# An antibody Fv against ferrous iron transport protein A

The site on ferrous iron transport protein A from Eubacteriales poses a mixed chemical problem. Its strands present isoleucines alongside arginine, lysine and exposed backbone groups, so a binder must cover nonpolar surface while giving polar atoms suitable partners. All structures and outcomes described here are computed predictions, untested by experiment.

Target sequence: MNHIGMLSDLGEGQKAIVSAVDYPEESMRRRLQDLGLIKGTEVICIRKSPLGDPVAYQIRGAIIALRVEDSSCIRIMYSEEM

Starting Fv: VH: QVQLVQSGAEVKKPGSSVKVSCKASGGIINNFLISWVRQAPGQGLEWMGWILPVLDDTNYAQKFQGRVIITADESSNTAYMELNSLKSEDTAVYYCAKIEIFSDSLFSNDFVLVFYIWGQGTMVTVSS VL: DIVLTQTPLSLPVSLGDQASISCRSSQSLVGSDGNTVLHWYLQKPGQSPKLLIYKVSNRLSGVPDRFSGSGSGTDFTLKISRVEAEDLGVYFCSQTLNITDFTFGAGTKLELK

Numbering is sequential along each chain and follows no antibody scheme. Each mutant is made from, and compared with, the best design so far, called the parent.

## The heavy-chain loops and the light-chain edge

The first mutant has alanine in place of heavy-chain Val54, which rests on target Ile63, and leucine in place of heavy-chain Ile101, which meets target Ile44, Ile46 and Gln58. Predicted affinity is lower. No reliable binding arrangement emerges, perhaps because one or both nonpolar contacts fit less well.

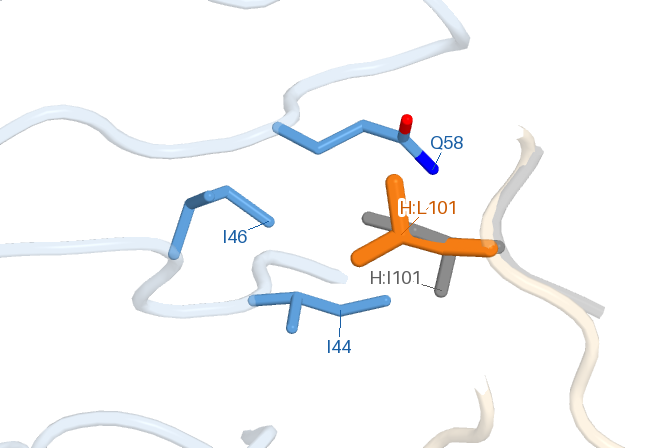
Leucine in place of heavy-chain Ile101 near target Ile44, Ile46 and Gln58, with the old side chain gray, the new one orange and target residues blue. In every panel, a dashed line is a polar contact in that particular model; the text goes by what most predictions agree on, which may be fewer bonds.

Phenylalanine in place of heavy-chain Leu55 comes with tyrosine in place of heavy-chain Ser103. The leucine lies against target Arg47, Pro54, Val55 and Ala56; the serine hydrogen-bonds to target Lys15 and Glu42. This mutant comes out far behind in the prediction. Its placement is uncertain, and either ring may be too bulky.

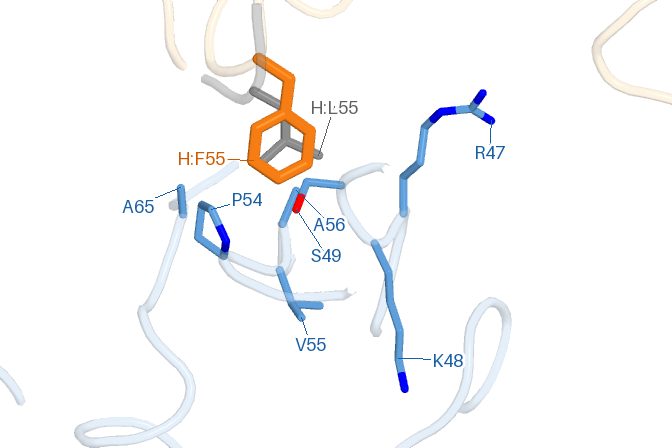
Phenylalanine in place of heavy-chain Leu55, near target Arg47, Pro54 and Ala56.

Heavy-chain Asn31 contacts target Ala62 and pairs backbone to backbone with target Ile63, while light-chain Thr100 grazes target Arg47. Arginine in place of Asn31 with phenylalanine in place of Thr100 is predicted to be very damaging. The Fv has no dependable position, leaving the cause unresolved.

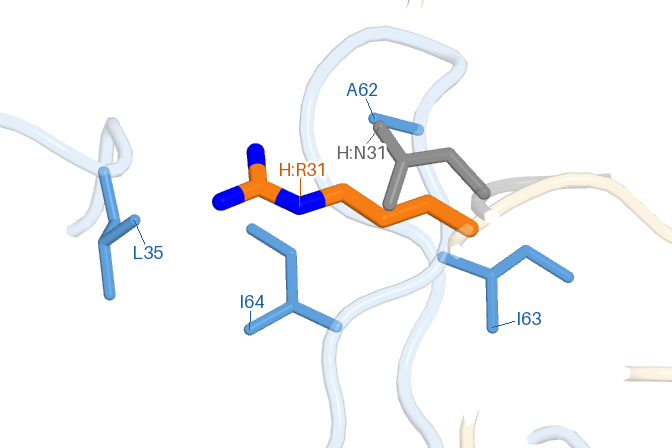
Arginine in place of heavy-chain Asn31, near target Ala62 and Ile63.

The next mutant has leucine in place of both heavy-chain Asn30, which brushes target Ile63, and light-chain Ile99, which brushes target Ile46 and Arg47. Predicted affinity is essentially unchanged, and the parent stays. The leucines only skim target Ile63 and Arg47, respectively, suggesting peripheral roles, while heavy-chain Leu55 loses contact with target Val55.

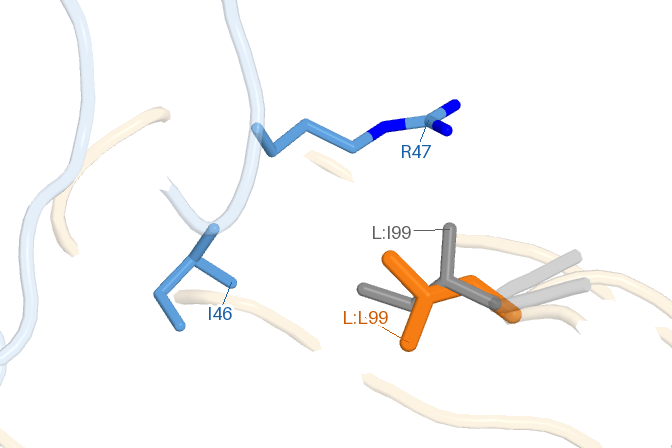
Leucine in place of light-chain Ile99, near target Ile46 and Arg47.

Heavy-chain Asp57 forms a salt bridge with target Arg47, and heavy-chain Asn109 hydrogen-bonds to the backbone of target Ser79. With tyrosine in place of each, the modelled interface deteriorates sharply. No convincing complex forms; losing the charge pair is a plausible but unisolated cause.

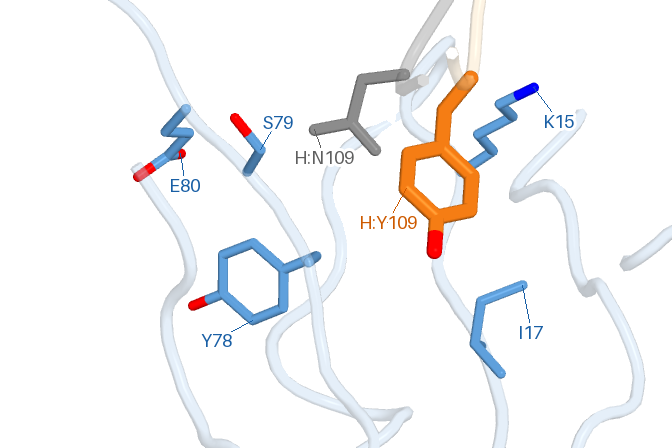
Tyrosine in place of heavy-chain Asn109, overlaid on the parent's pose near target Lys15 and Ser79.

Valine goes in place of both heavy-chain Phe32 and Leu33, each in slight contact with target Ile63. Predicted affinity is much lower. Docking becomes unreliable, which such marginal contacts do not explain; the original residues may support the loops themselves.

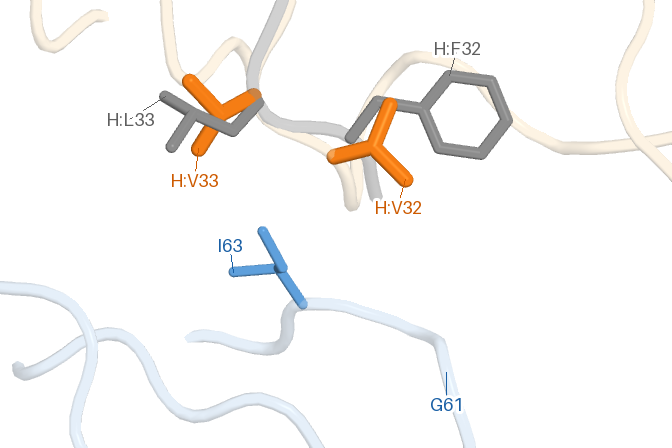
Valines in place of heavy-chain Phe32 and Leu33, overlaid on the parent's pose near target Gly61 and Ile63.

## The nonpolar centre

A single change puts proline in place of heavy-chain Ile101, the neighbour of target Ile44, Ile46 and Gln58. The modelled interface improves greatly, and this mutant becomes the parent. Proline keeps those neighbours. Heavy-chain Val54 now also meets target Ile64, and the backbones of heavy-chain Phe107 and Asn109 hydrogen-bond to target Ser79 and Lys15, respectively. Heavy-chain Ser103 loses its bond to target Glu42, and heavy-chain Ser108 and Phe111 lose contacts with target Lys15. Because its ring restricts backbone rotation, proline may hold CDR-H3 in a shape that suits the target's strands.

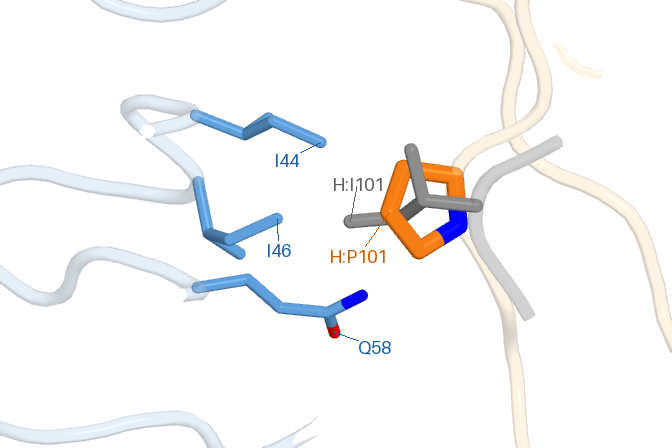
Proline in place of heavy-chain Ile101, near target Ile44, Ile46 and Gln58.

In this parent, heavy-chain Val54 sits against target Ile63, Ile64 and Ala65. Methionine in its place is predicted to be severely damaging. This change alone leaves the binding mode uncertain, suggesting that a compact shape matters here as well as hydrophobicity.

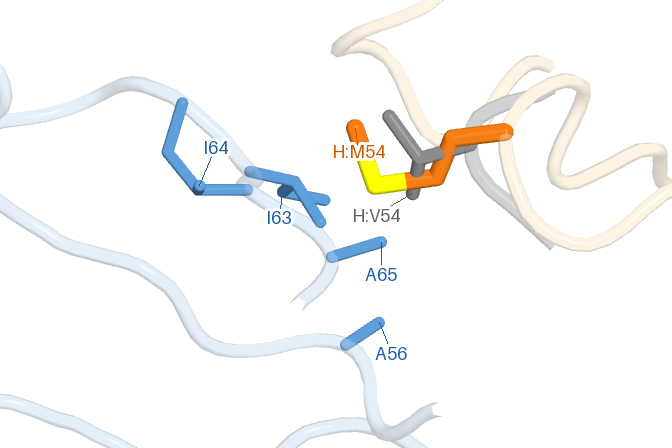
Methionine in place of heavy-chain Val54, near target Ile63, Ile64 and Ala65.

Glycine in place of that same Val54 accompanies phenylalanine in place of heavy-chain Leu52, which contacts target Arg47 and Ile63. The pair falls far behind in the prediction. No firm arrangement is found: glycine may leave a gap and loosen the loop, or the ring may crowd it.

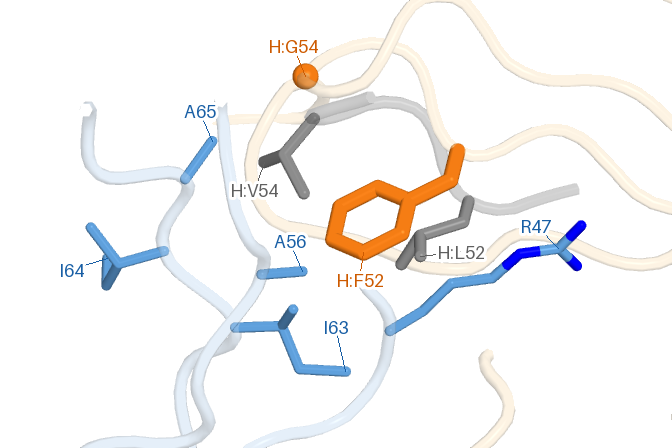
Phenylalanine and glycine in place of heavy-chain Leu52 and Val54, near target Arg47 and Ile63.

Arginine in place of heavy-chain Leu55 is paired with valine in place of heavy-chain Phe111. The leucine covers target Arg47 and Pro54 through Ala56; the phenylalanine covers target Gly13, Gln14 and Ile44 through Ile46. Predicted affinity is far lower. The complex is poorly defined, possibly through repulsion from target Arg47 or reduced coverage by valine.

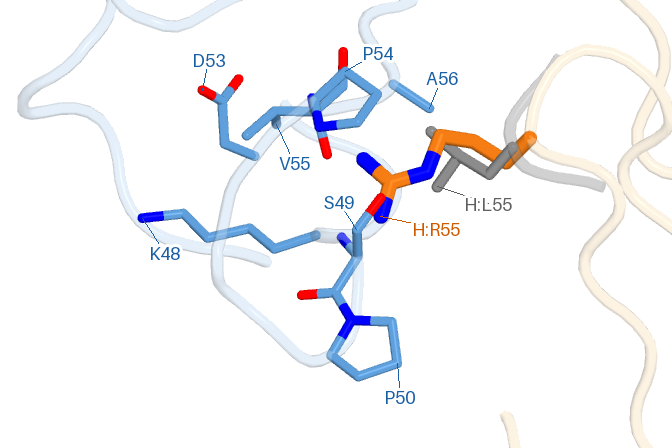
Arginine in place of heavy-chain Leu55, overlaid on the parent's pose near target Pro54, Val55 and Ala56.

Another mutant has methionine in place of heavy-chain Leu33, which grazes target Ile46 and Ile63, and tyrosine in place of heavy-chain Val54, which meets target Ile63 through Ala65. The modelled interface deteriorates badly. The Fv cannot be placed reliably, consistent with limited room at position 54, although the methionine may contribute.

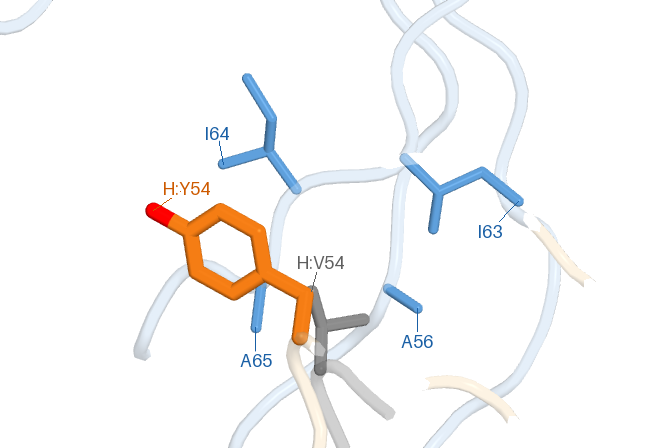
Tyrosine in place of heavy-chain Val54, near target Ile63, Ile64 and Ala65.

## The CDR-H3 tip and the surface around target Arg47

Heavy-chain Asp104 has no persistent target contact, and heavy-chain Leu106 only skims target Lys15 and Glu42. Asparagine in place of Asp104 with valine in place of Leu106 is predicted to be advantageous, and both changes carry forward. Asparagine still lacks a steady partner, and valine brushes target Lys15 and Ser79. Heavy-chain Phe107 trades its hydrogen bond for packing against target Ser79 and Glu80, backbone pairing with target Lys15 passes from heavy-chain Asn109 to Ser108, and heavy-chain Pro101 loses target Ile46. The benefit may therefore come indirectly, through a resettled loop.

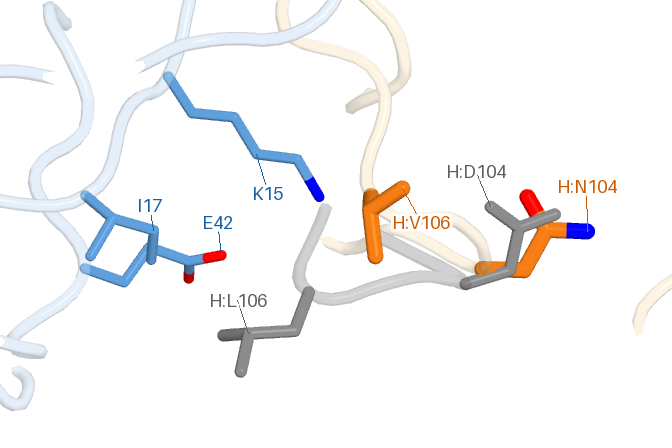
Asparagine and valine in place of heavy-chain Asp104 and Leu106, with target Lys15, Ile17 and Glu42.

Serine goes in place of heavy-chain Leu55, which still rests on target Arg47 and Pro54 through Ala56. Predicted affinity is much lower. No trustworthy geometry remains, suggesting that a small polar group cannot replace leucine's nonpolar surface.

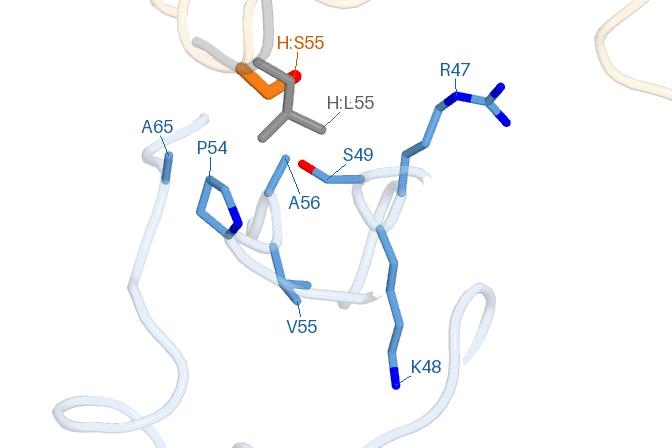
Serine in place of heavy-chain Leu55, overlaid on the parent's pose near target Arg47, Pro54 and Ala56.

Heavy-chain Phe107 lies along target Ser79, Glu80 and Glu81, and heavy-chain Phe111 against target Gly13, Gln14 and Ile44. With leucine in place of each, the mutant comes out ahead in the prediction and becomes the parent. Leu107 keeps the same partners, while Leu111 contacts target Gln14, Lys15 and Ile44. Neither ring appears necessary, and a smaller nonpolar group may fit better at one or both positions.

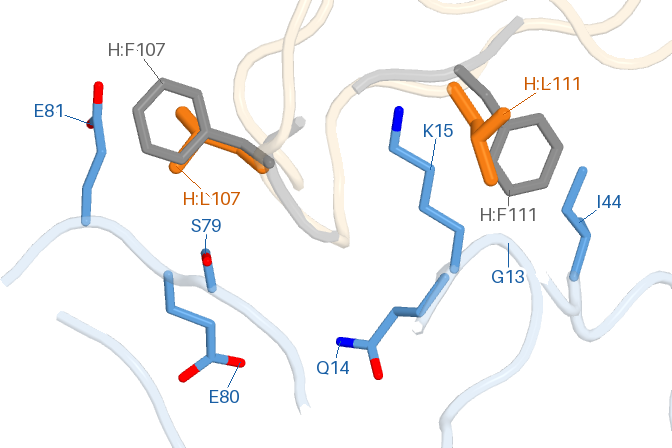
Leucines in place of heavy-chain Phe107 and Phe111, near target Gln14, Ile44, Ser79 and Glu80.

Phenylalanine in place of heavy-chain Leu55, which touches target Arg47, Pro54 and Ala56, is combined with serine in place of heavy-chain Asp57, that arginine's salt-bridge partner. The combination is predicted to be highly damaging. Its docking is uncertain; added bulk, lost charge or both could be responsible.

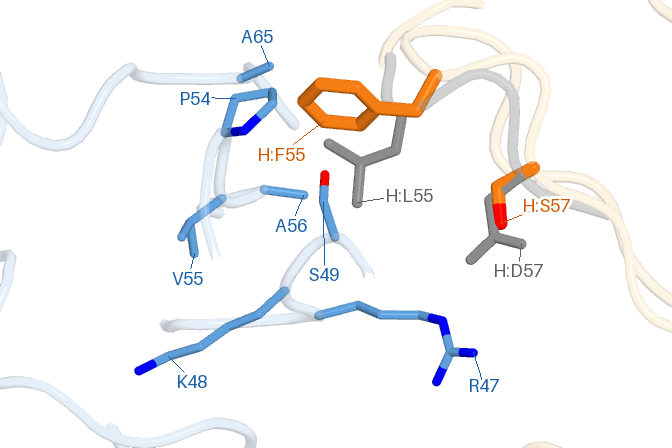
Phenylalanine and serine in place of heavy-chain Leu55 and Asp57, overlaid on the parent's pose near target Arg47 and Pro54.

Tyrosine in place of heavy-chain Phe32, which brushes target Gly61 and Ile63, accompanies serine in place of heavy-chain Leu52, which spans target Arg47 and Ile63. The mutant lands far behind in the prediction. No clear binding mode survives, plausibly because leucine's packing is lost, though the tyrosine may also matter.

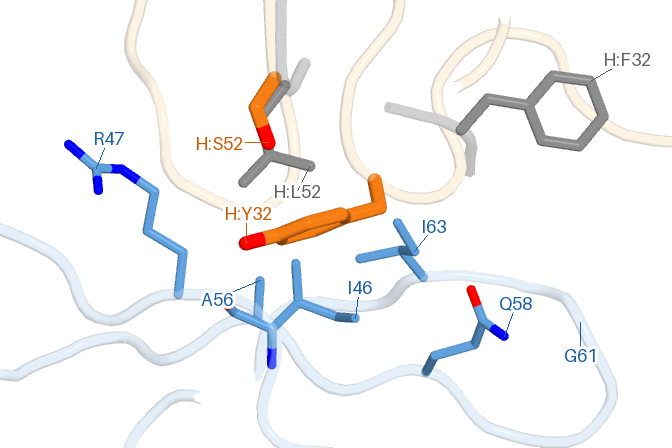
Tyrosine and serine in place of heavy-chain Phe32 and Leu52, overlaid on the parent's pose near target Arg47, Gly61 and Ile63.

Heavy-chain Glu100 lightly touches target Gln58, as light-chain Thr100 does target Arg47. With glycine in place of Glu100 and asparagine in place of Thr100, predicted affinity is far lower. Glycine still grazes Gln58 and asparagine hydrogen-bonds to Arg47, but the Fv shifts. Heavy-chain Leu111 gains contacts with target Glu42 and Val43, while heavy-chain Pro101 leaves target Ile44, and heavy-chain Asn31 and Ser103 lose hydrogen bonds to target Ile63 and Lys15, respectively. Glycine's flexibility or the new bond may draw the Fv out of its better arrangement.

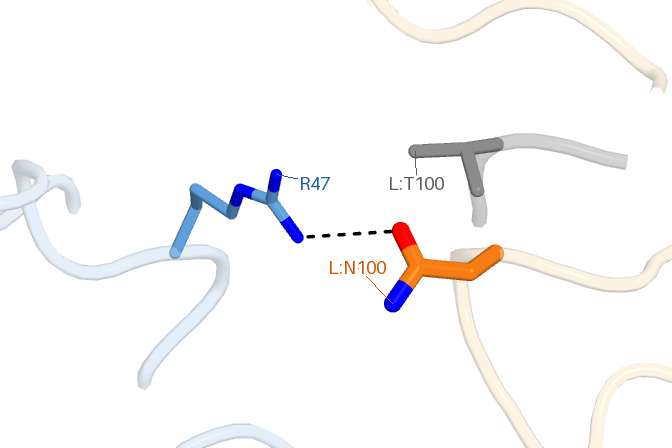
Asparagine in place of light-chain Thr100, near target Arg47.

## The whole interface

The best design carries heavy-chain Pro101, Asn104, Val106, Leu107 and Leu111, with the light chain unchanged. Its interface is modelled with confidence, and its predicted affinity is far higher than that of the starting Fv.

Final Fv: VH: QVQLVQSGAEVKKPGSSVKVSCKASGGIINNFLISWVRQAPGQGLEWMGWILPVLDDTNYAQKFQGRVIITADESSNTAYMELNSLKSEDTAVYYCAKIEPFSNSVLSNDLVLVFYIWGQGTMVTVSS VL: DIVLTQTPLSLPVSLGDQASISCRSSQSLVGSDGNTVLHWYLQKPGQSPKLLIYKVSNRLSGVPDRFSGSGSGTDFTLKISRVEAEDLGVYFCSQTLNITDFTFGAGTKLELK

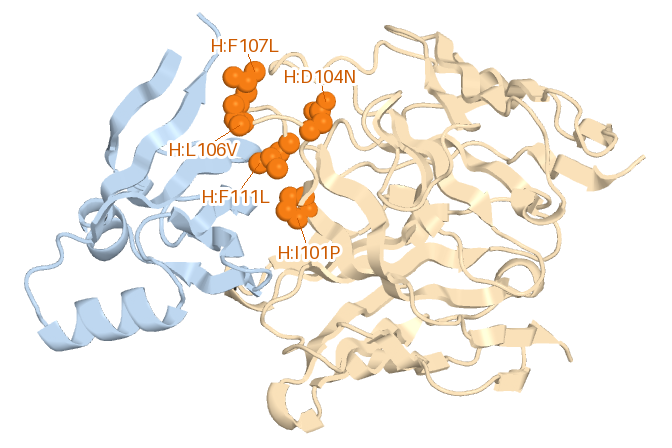
The final complex, with the target pale blue, the binder pale orange and side chains that differ from the start as orange spheres.

The predictions favor closely fitted aliphatic side chains across target Ile63, Arg47 and Pro54, supplied by heavy-chain Leu52, Val54 and Leu55. Single changes support Val54 and Leu55 most directly. Target Arg47 is also flanked by heavy-chain Trp50 and light-chain Ile99, and appears to prefer an acidic partner at heavy-chain position 57.

In heavy-chain CDR-H3, they favor proline at 101, the clearest individual gain, along with the jointly tested pairs Asn104 with Val106 and Leu107 with Leu111. Hydrogen bonds complete the modelled interface, linking heavy-chain Asn31 to target Ile63, heavy-chain Ser103 and Ser105 to target Lys15, and heavy-chain Ser108 to target Lys15 and Ser79.

The predictions disfavor enlarging, shrinking or adding polarity to the aliphatic CDR-H2 contacts. On the evidence of paired changes, they also disfavor removing the salt bridge, trimming heavy-chain Phe32 and Leu33 together, or gaining a peripheral hydrogen bond at the expense of established contacts.